Interviewer: What is the target, and where does the binder sit?

Designer: It is a helix-turn-helix protein from Akkermansia glycaniphila, possibly a single domain. Our nanobody covers a charged helix, the N-terminal loop, a central turn and a partly hydrophobic patch near the C-terminus. All structures and outcomes here are computed predictions, not measurements.

Interviewer: The target sequence is: MEQKRIGLNIIGENLRRIRKSKKWTQTALIAHCQIMGWQLSRESLAKVETGLRRVNDAEVCLFAKVLRCPIDALMEGADEFLLAVARHGPDVS

The starting nanobody, numbered sequentially rather than by an antibody scheme, is: EVQLVESGGGLVQAGESLRLSCAASGSISEVFRMGWYRQPPGKQREGVAAINSNGMIYYAESVKGRFAISKANAKNTVYLQMNSLRPEDTAVYYCKVRGLYAPYWGQGTQVTVSS

A model of the two together, with the target as the first chain:
Amino acid sequence: MEQKRIGLNIIGENLRRIRKSKKWTQTALIAHCQIMGWQLSRESLAKVETGLRRVNDAEVCLFAKVLRCPIDALMEGADEFLLAVARHGPDVS
Amino acid sequence: EVQLVESGGGLVQAGESLRLSCAASGSISEVFRMGWYRQPPGKQREGVAAINSNGMIYYAESVKGRFAISKANAKNTVYLQMNSLRPEDTAVYYCKVRGLYAPYWGQGTQVTVSS
């Protein structure tokens, strides 16, 4: 039986799409992040874009600033699947 | 211009299955997400399932375990296998395709599940 894979963030595909619409490589995006003082690795960015890494609220804001896009663009179409991604139940660290 | 054609809707009894298809054509830049949405009678449109370009899948909680989304990338086609249908699944089902610059919506196909 194939195990289904559920994404760990709601912004990753939109992030990838917006980056590609600007014709930026992942390396270019990382360079912009580093200029802002955000030391995001290329491996981490790749995981964000593929939904394999969680993203916190500060990181969403930073991505929007780096890409010079509204936060709404990163959230496009994601609000229908929030419960699939959000942690809920007993709180764990 | 992108044209989306949905098919596979109809009238079925509770417990039965349906398979929806949506084929996208025309000039589509890179496709990033394909998905299915539904509008039950008298209610707002709601998300059902989505599949990203890398194959990552999302389901609404109400359909998890019963519905399965899949795609055929070579044909820009997305499918929704709907099993164990319930009367509350009755809705107009729409496909949505998100390209590089714009989202596109289908015309909708009616699914009616009688008890």
């Amino acid at each position: 039986m194939e195990q289904k894979r559920i994404g760990l963030n709601i912004i990753g595909e939109n992030l990838r799409r917006i980056r590609k619409s600007k014709k930026w490589t992942q390396t270019a995006l990382i360079a912009h992040c580093q200029i802002m003082g955000w030391q995001l690795s290329r491996e981490s960015l790749a995981k964000v874009e593929t939904g394999l890494r969680r993203v916190n609220d500060a990181e969403v804001c930073l991505f929007a600033k780096v890409l010079r896009c509204p936060i709404d663009a990163l959230m496009e179409g994601a609000d229908e699947f929030l419960l699939a991604v959000a942690r809920h139940g007993p709180d764990v660290s | 211009e992108v044209q989306l054609v949905e098919s596979g809707g109809g009238l079925v009894q509770a417990g039965e299955s349906l398979r929806l298809s949506c084929a996208a054509s025309g000039s589509i830049s890179e496709v990033f997400r394909m998905g299915w949405y539904r509008q039950p009678p008298g209610k707002q449109r709601e998300g059902v399932a989505a599949i990203n370009s890398n194959g990552m899948i999302y389901y609404a909680e109400s359909v998890k375990g019963r519905f399965a989304i899949s795609k055929a990338n070579a044909k820009n086609t997305v499918y929704l296998q709907m099993n164990s249908l319930r009367p509350e699944d009755t809705a107009v089902y729409y496909c949505k395709v998100r390209g590089l610059y714009a989202p596109y919506w289908g015309q909708g196909t009616q699914v009616t599940v009688s008890s």

Binder Phe32, in CDR1, rests against target Glu13, Arg16, Arg17 and Lys20, while Pro103, in CDR3, grazes target Glu76. What's the effect of phenylalanine 32 to leucine with proline 103 to glutamate?

Designer: Strongly negative for predicted binding. No reliable pose emerges, so contacts can't tell us which mutation is responsible. The parent sequence, meaning the best so far, changes only when a variant improves on it.

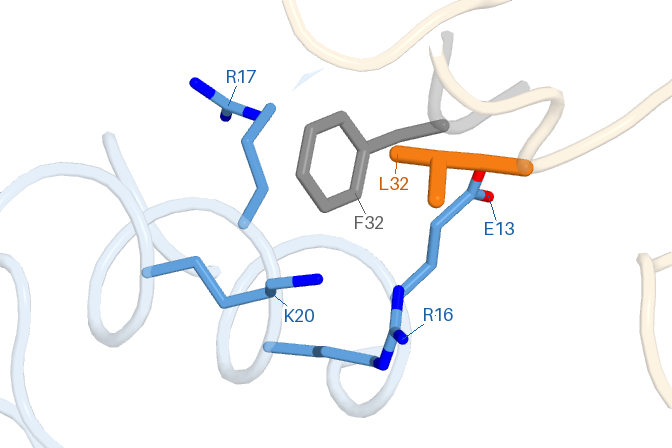
Phenylalanine 32 to leucine, with the old side chain gray, the new one orange, and target Glu13, Arg16, Arg17 and Lys20 blue. Here and below, any dashes link polar atoms that lie close in one sampled model; some don't hold up in repeat predictions, and the text doesn't count them.

Interviewer: Binder Tyr59, in CDR2, brushes target Phe81 and Ala84. Up, down or flat for tyrosine 59 to methionine?

Designer: Up, in the prediction, so this becomes the parent sequence. Methionine makes the same faint contacts, which leaves the gain unexplained.

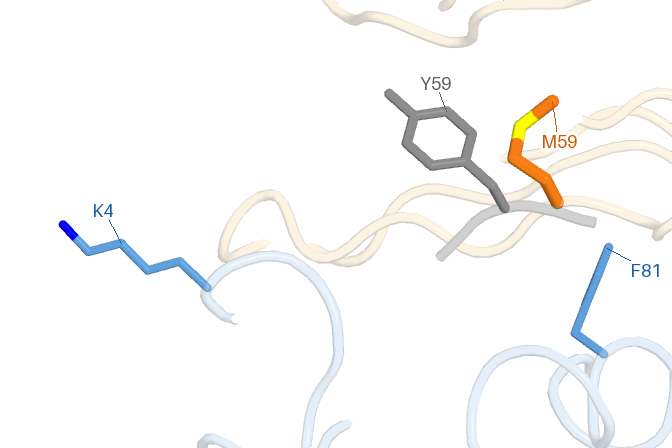
Tyrosine 59 to methionine, with target Lys4 and Phe81.

Interviewer: Binder Met56 lies against target Ile6, Gly7 and Gly51, Tyr58 against target Phe81 and Val85, and CDR3's Leu100 against target Arg17, Lys20 and Ser21. Would I regret ordering methionine 56 to valine, tyrosine 58 to tryptophan and leucine 100 to methionine?

Designer: No, predicted binding improves, and all three carry forward. Val56 meets target Arg5 and Leu52, and Met100 meets target Ser21. Trp58 covers target Gly7, Gly51 and Phe81 and hydrogen-bonds to the Asn9 backbone.

Nearby, binder Arg33 gains a salt bridge to target Glu13, and binder Asn52 takes over from Asn54 in bonding to the target's Thr50 backbone. CDR2 may be better seated, though this variant alone can't apportion credit.

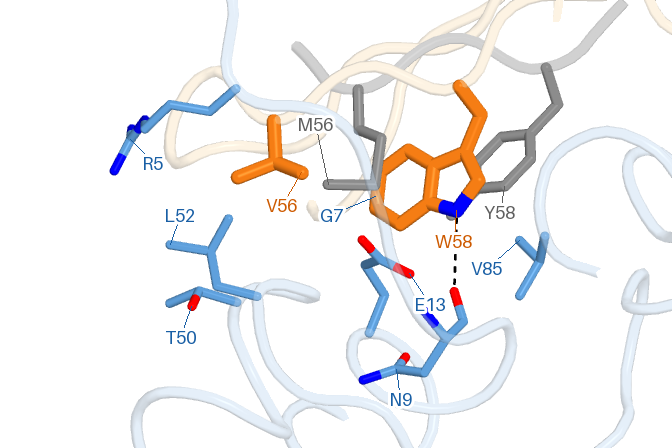
Tyrosine 58 to tryptophan and methionine 56 to valine, with target Arg5, Gly7, Asn9 and Leu52.

Interviewer: Binder Ser53 just reaches target Arg16. Should serine 53 to asparagine leave binding intact, or change it?

Designer: Leave it intact, by prediction. Asparagine finds no lasting contact, suggesting this CDR2 position contributes little. Serine stays.

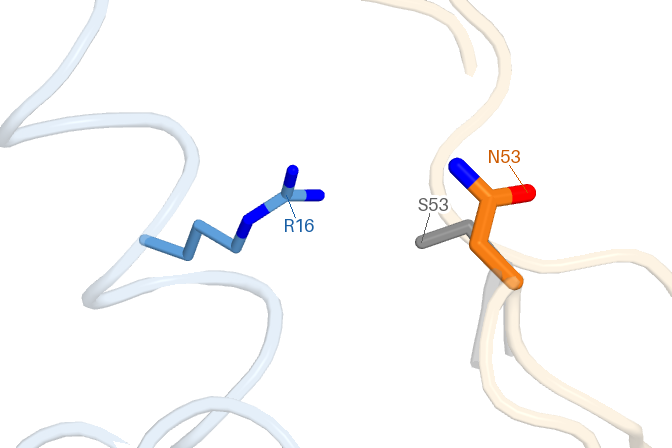
Serine 53 to asparagine, with target Arg16.

Interviewer: Binder Phe32 now leans on target Arg16, Arg17 and Lys20, and Trp58 spans the target's glycines and Phe81. What does phenylalanine 32 to tyrosine with tryptophan 58 to leucine do?

Designer: Neutral, as modelled, so neither is kept. Tyrosine preserves the ring's contacts. Leucine holds target Gly7 and Phe81 but loses Gly51 and the Asn9 bond, so that bond appears dispensable here.

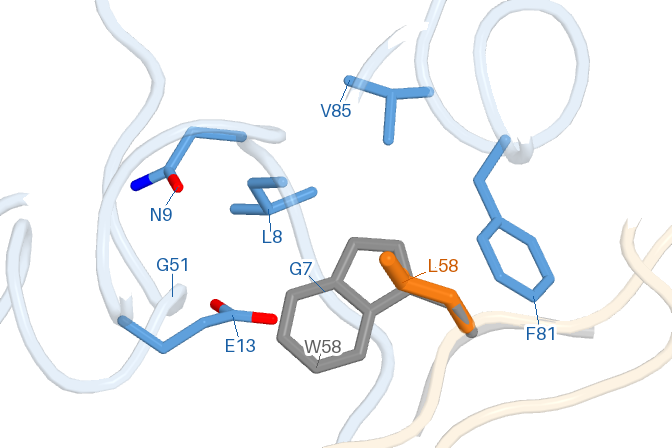
Tryptophan 58 to leucine, with target Gly7, Asn9, Gly51 and Phe81.

Interviewer: Binder Arg33, in CDR1, pairs with target Glu13 and touches Phe81. Up, down or flat for arginine 33 to isoleucine?

Designer: Predicted binding is flat. Isoleucine still touches Glu13, without the salt bridge. New contacts, binder Ile57 with target Lys4 and binder Met100 with target Lys20, may compensate.

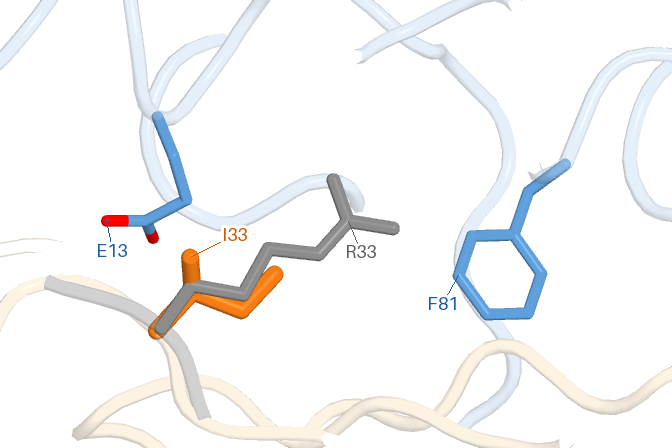
Arginine 33 to isoleucine, with target Glu13 and Phe81.

Interviewer: Binder Phe32 covers the target's basic helix face, and Asn52 bonds to the target's Thr50 backbone. Would I regret phenylalanine 32 to leucine with asparagine 52 to aspartate?

Designer: Probably; predicted binding gets far worse, with no dependable pose. Losing the ring could hurt, as could placing an acid near target Glu13, but I can't separate them.

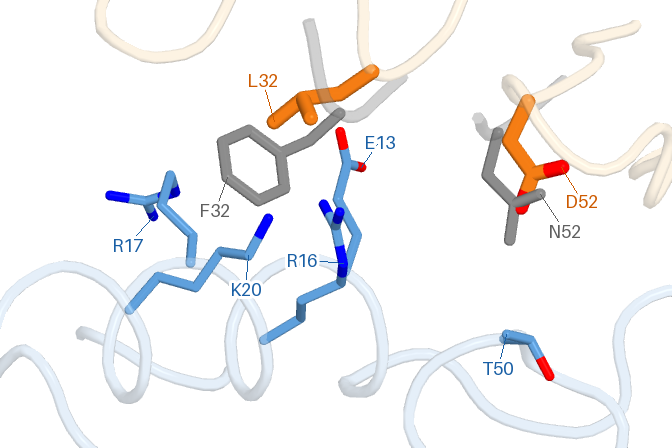
Phenylalanine 32 to leucine and asparagine 52 to aspartate, with target Glu13, Arg16, Lys20 and Thr50.

Interviewer: Binder Asn54 touches target Thr50 and makes a backbone hydrogen bond to Arg5. Binder Arg98, in CDR3, pairs with target Glu76 while lying against the like-charged Arg17. Should asparagine 54 to aspartate with arginine 98 to tyrosine change binding?

Designer: Yes, for the worse, in the prediction. Aspartate keeps its predecessor's contacts and adds a salt bridge to target Arg16, but tyrosine only skims the surface. Losing the Glu76 pairing may outweigh both that bridge and any relief from repulsion.

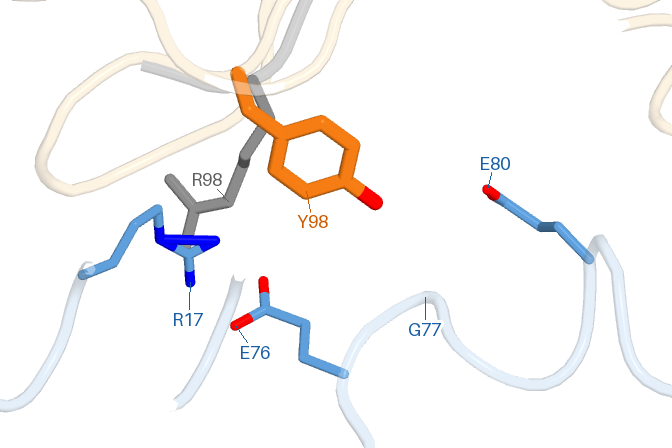
Arginine 98 to tyrosine, with target Arg17, Glu76 and Gly77.

Interviewer: Take those same binder residues, plus Trp58 on the target's glycines and Phe81. What's the effect of asparagine 54 to glutamine, tryptophan 58 to isoleucine and arginine 98 to tryptophan?

Designer: Strongly negative, as computed. Glutamine preserves the old contacts, isoleucine touches only target Phe81 and Val85, and Trp98 finds no stable partner. The binder's framework Tyr37 also loses its hydrogen bond to target Glu80. Weakening several anchors together is the likely cost.

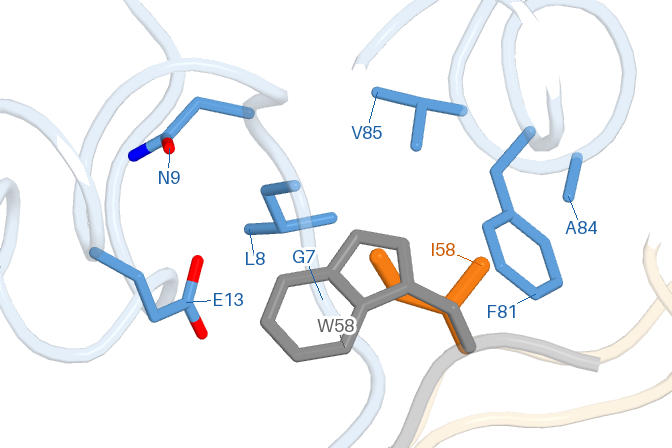
Tryptophan 58 to isoleucine, with target Gly7, Asn9, Phe81 and Val85.

Interviewer: Binder Arg33 and Arg98 pair with target Glu13 and Glu76 respectively, and binder Gly55 grazes target Arg5. Up, down or flat for arginine 33 to tyrosine, glycine 55 to serine and arginine 98 to lysine?

Designer: Far down, by prediction, even though lysine retains the charge. With no trustworthy pose, the cause stays open.

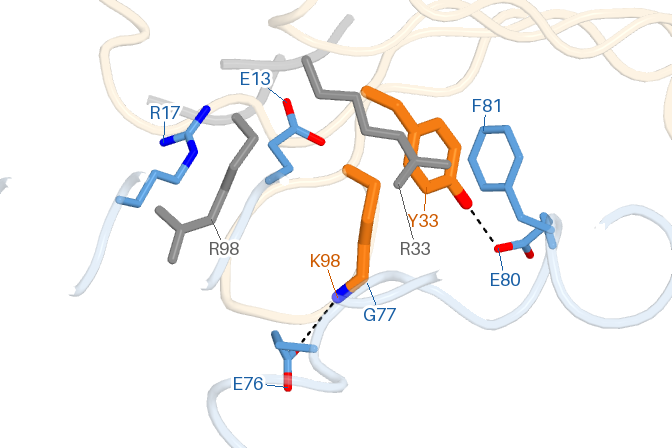
Arginine 33 to tyrosine and arginine 98 to lysine, with target Glu13, Arg17, Glu76 and Phe81.

Interviewer: Binder Met100 sits on target Ser21. Would I regret reverting methionine 100 to leucine?

Designer: Probably; modelled binding gets worse. Leucine only brushes target Arg17, Lys20 and Ser21. Methionine's longer, flexible chain may reach the helix better, which suggests it contributed to the earlier triple mutation's gain.

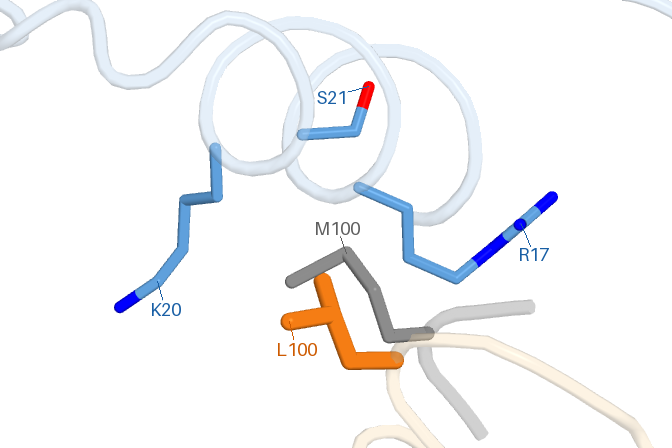
Methionine 100 to leucine, with target Arg17, Lys20 and Ser21.

Interviewer: Binder Asn52 holds the target's Thr50 backbone. Should asparagine 52 to arginine leave binding intact?

Designer: No, expect a large predicted loss. Arginine lies against target Glu13 and Phe81 without that hydrogen bond, the pose shifts, and binder Phe32 leaves target Arg16 and Lys20. The space seems too tight for so long a side chain.

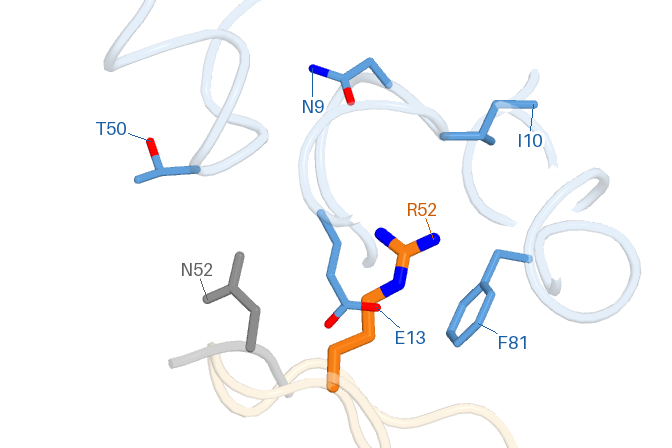
Asparagine 52 to arginine, with target Glu13, Thr50 and Phe81.

Interviewer: Back at binder Ser53, on the edge of target Arg16, what's the effect of serine 53 to valine?

Designer: Neutral, in the model. Valine makes the same glancing contact, again consistent with a peripheral position.

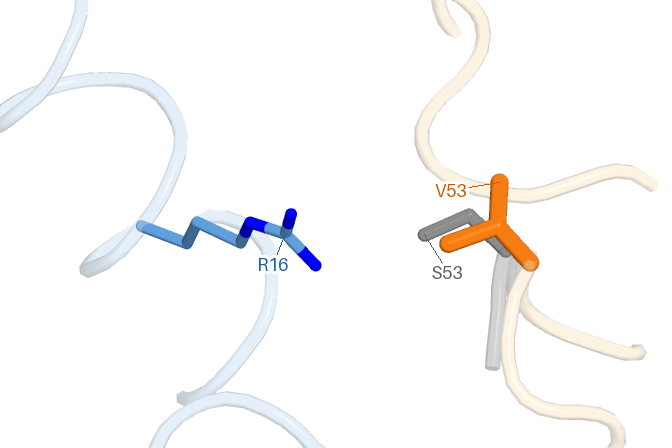
Serine 53 to valine, with target Arg16.

Interviewer: Binder Asn54 contacts target Arg5 and Thr50, and CDR3's Gly99 skims target Arg17. Up, down or flat for asparagine 54 to serine with glycine 99 to aspartate?

Designer: Predicted binding goes up, and both join the parent sequence. Serine keeps Thr50 but drops the Arg5 bond, while aspartate hardly reaches Arg17. A negative charge near that basic helix might help, but the contacts don't establish why the pair works.

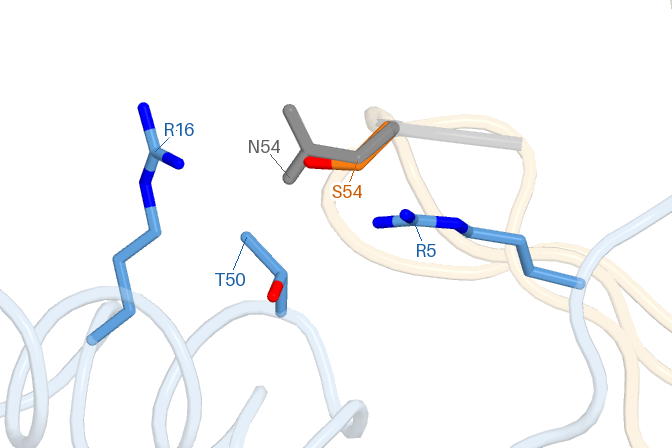
Asparagine 54 to serine, with target Arg5, Arg16 and Thr50.

Interviewer: Binder Asn52 now hydrogen-bonds to target Glu13 as well as Thr50, and CDR3's Lys96 pairs with target Glu80. Would I regret asparagine 52 to valine with lysine 96 to tyrosine?

Designer: Probably; computed binding is far worse. Valine touches Glu13 but makes neither bond, and tyrosine merely grazes target Glu76 and Gly77. Binder Tyr37 loses its Glu80 bond too. Stripping these polar links together probably explains the fall.

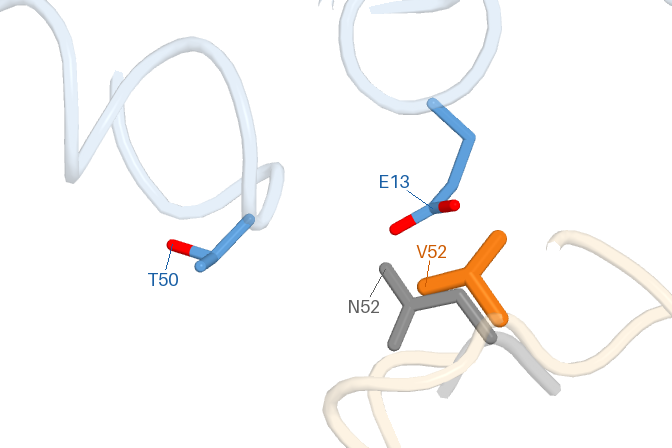
Asparagine 52 to valine, with target Glu13 and Thr50.

Interviewer: Binder Phe32 still spans target Arg16, Arg17 and Lys20. Should phenylalanine 32 to leucine, alone, change binding?

Designer: Yes, for the worse, as predicted. Leucine retains only Arg17. A broad aromatic ring likely covers those long, positively charged side chains better, which also fits tyrosine being tolerated.

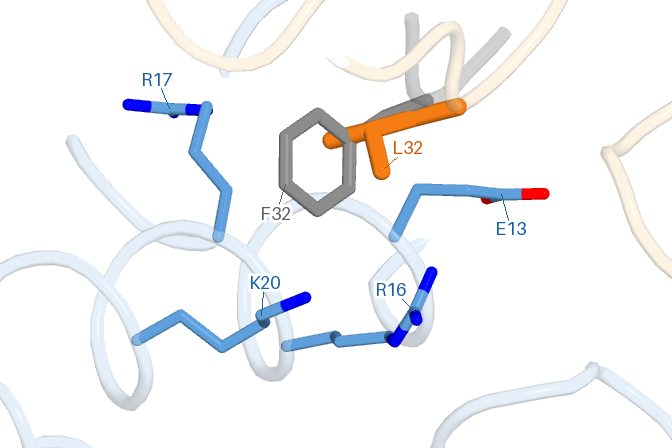
Phenylalanine 32 to leucine, with target Glu13, Arg16, Arg17 and Lys20.

Interviewer: Binder Arg33 pairs with target Glu13. In CDR2, Ala50 meets target Phe81, while Ile57 touches target Lys4 and bonds backbone to backbone with Arg5 and Gly7. What's the effect of arginine 33 to histidine, alanine 50 to tryptophan and isoleucine 57 to tyrosine?

Designer: Strongly negative, in the prediction. Histidine scarcely reaches Glu13, tryptophan presses on Glu13 and Phe81, and tyrosine keeps the backbone bonds while touching more of the loop. The salt bridge from binder Lys96 also disappears. Bulk at position 50 may crowd the interface, though that isn't isolated.

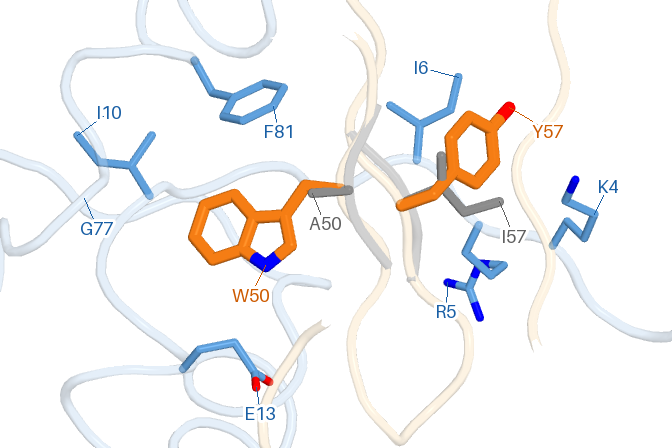
Isoleucine 57 to tyrosine and alanine 50 to tryptophan, with target Lys4, Arg5, Glu13 and Phe81.

Interviewer: Binder Ser54 touches target Thr50, and binder Lys96 pairs with target Glu80. Up, down or flat for serine 54 to tyrosine with lysine 96 to arginine?

Designer: Flat, as modelled. Tyrosine adds a hydrogen bond to target Arg16 and a backbone bond to Arg5. Arginine gives up Glu80, and binder Tyr37 and Asn52 lose their bonds to target Glu80 and Glu13. Gains and losses may cancel.

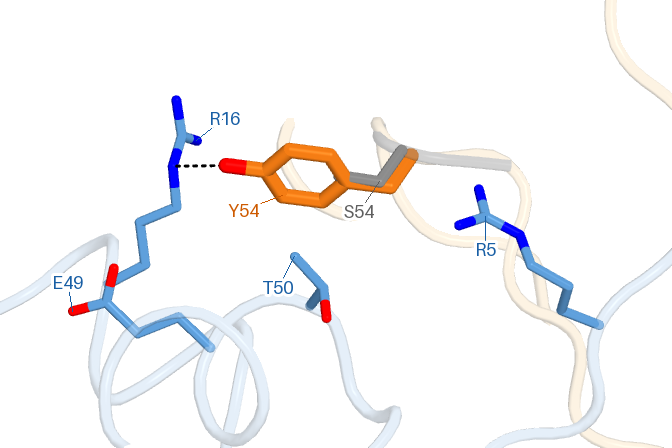
Serine 54 to tyrosine, with target Arg5, Arg16 and Thr50.

Interviewer: Binder Ile51 has no consistent target contact, and Pro103 grazes target Glu76. Would I regret isoleucine 51 to threonine with proline 103 to isoleucine?

Designer: Not really; predicted binding is about the same. Threonine stays off the target, and Ile103 settles against Glu76, apparently adding little. Neither is kept.

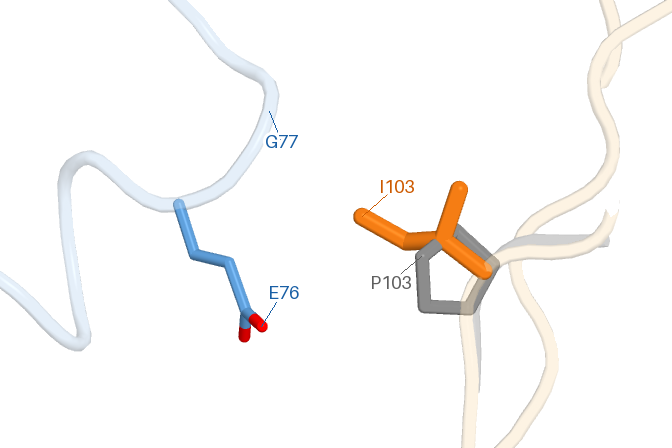
Proline 103 to isoleucine, with target Glu76 and Gly77.

Interviewer: Which design comes out best?

Designer: The current parent sequence: EVQLVESGGGLVQAGESLRLSCAASGSISEVFRMGWYRQPPGKQREGVAAINSSGVIWMAESVKGRFAISKANAKNTVYLQMNSLRPEDTAVYYCKVRDMYAPYWGQGTQVTVSS

It carries Ser54, Val56, Trp58, Met59, Asp99 and Met100. It is predicted to bind far better than the start, with a confidently modelled interface.

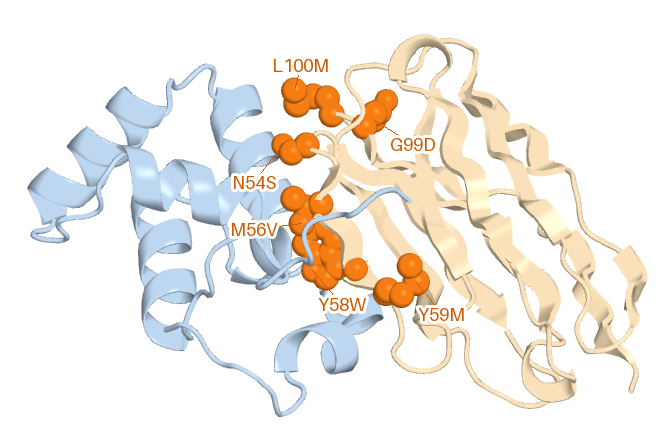
The final complex, with the target pale blue, the binder pale orange and side chains that differ from the start as orange spheres.

Interviewer: So what does this target want from a binder?

Designer: The predictions most directly favor an aromatic ring at binder position 32 over target Arg16, Arg17 and Lys20, a compact asparagine at 52 bonding to the target's Thr50 backbone, and methionine at 100 reaching target Ser21.

Combined mutations suggest keeping binder Arg98 for target Glu76, and a small Ala50 and hydrophobic residue 58 around target Phe81. Binder Val56 and Ile57 line the target's N-terminal loop. Binder Arg33 and Lys96 pair with target Glu13 and Glu80, although each bridge is lost in a variant with no net predicted cost. Binder position 53 looks tolerant.

The predictions disfavor leucine at binder positions 32 and 100 and arginine at 52, and, less certainly, any other replacement of Asn52, aromatics at 98 or bulk at 50.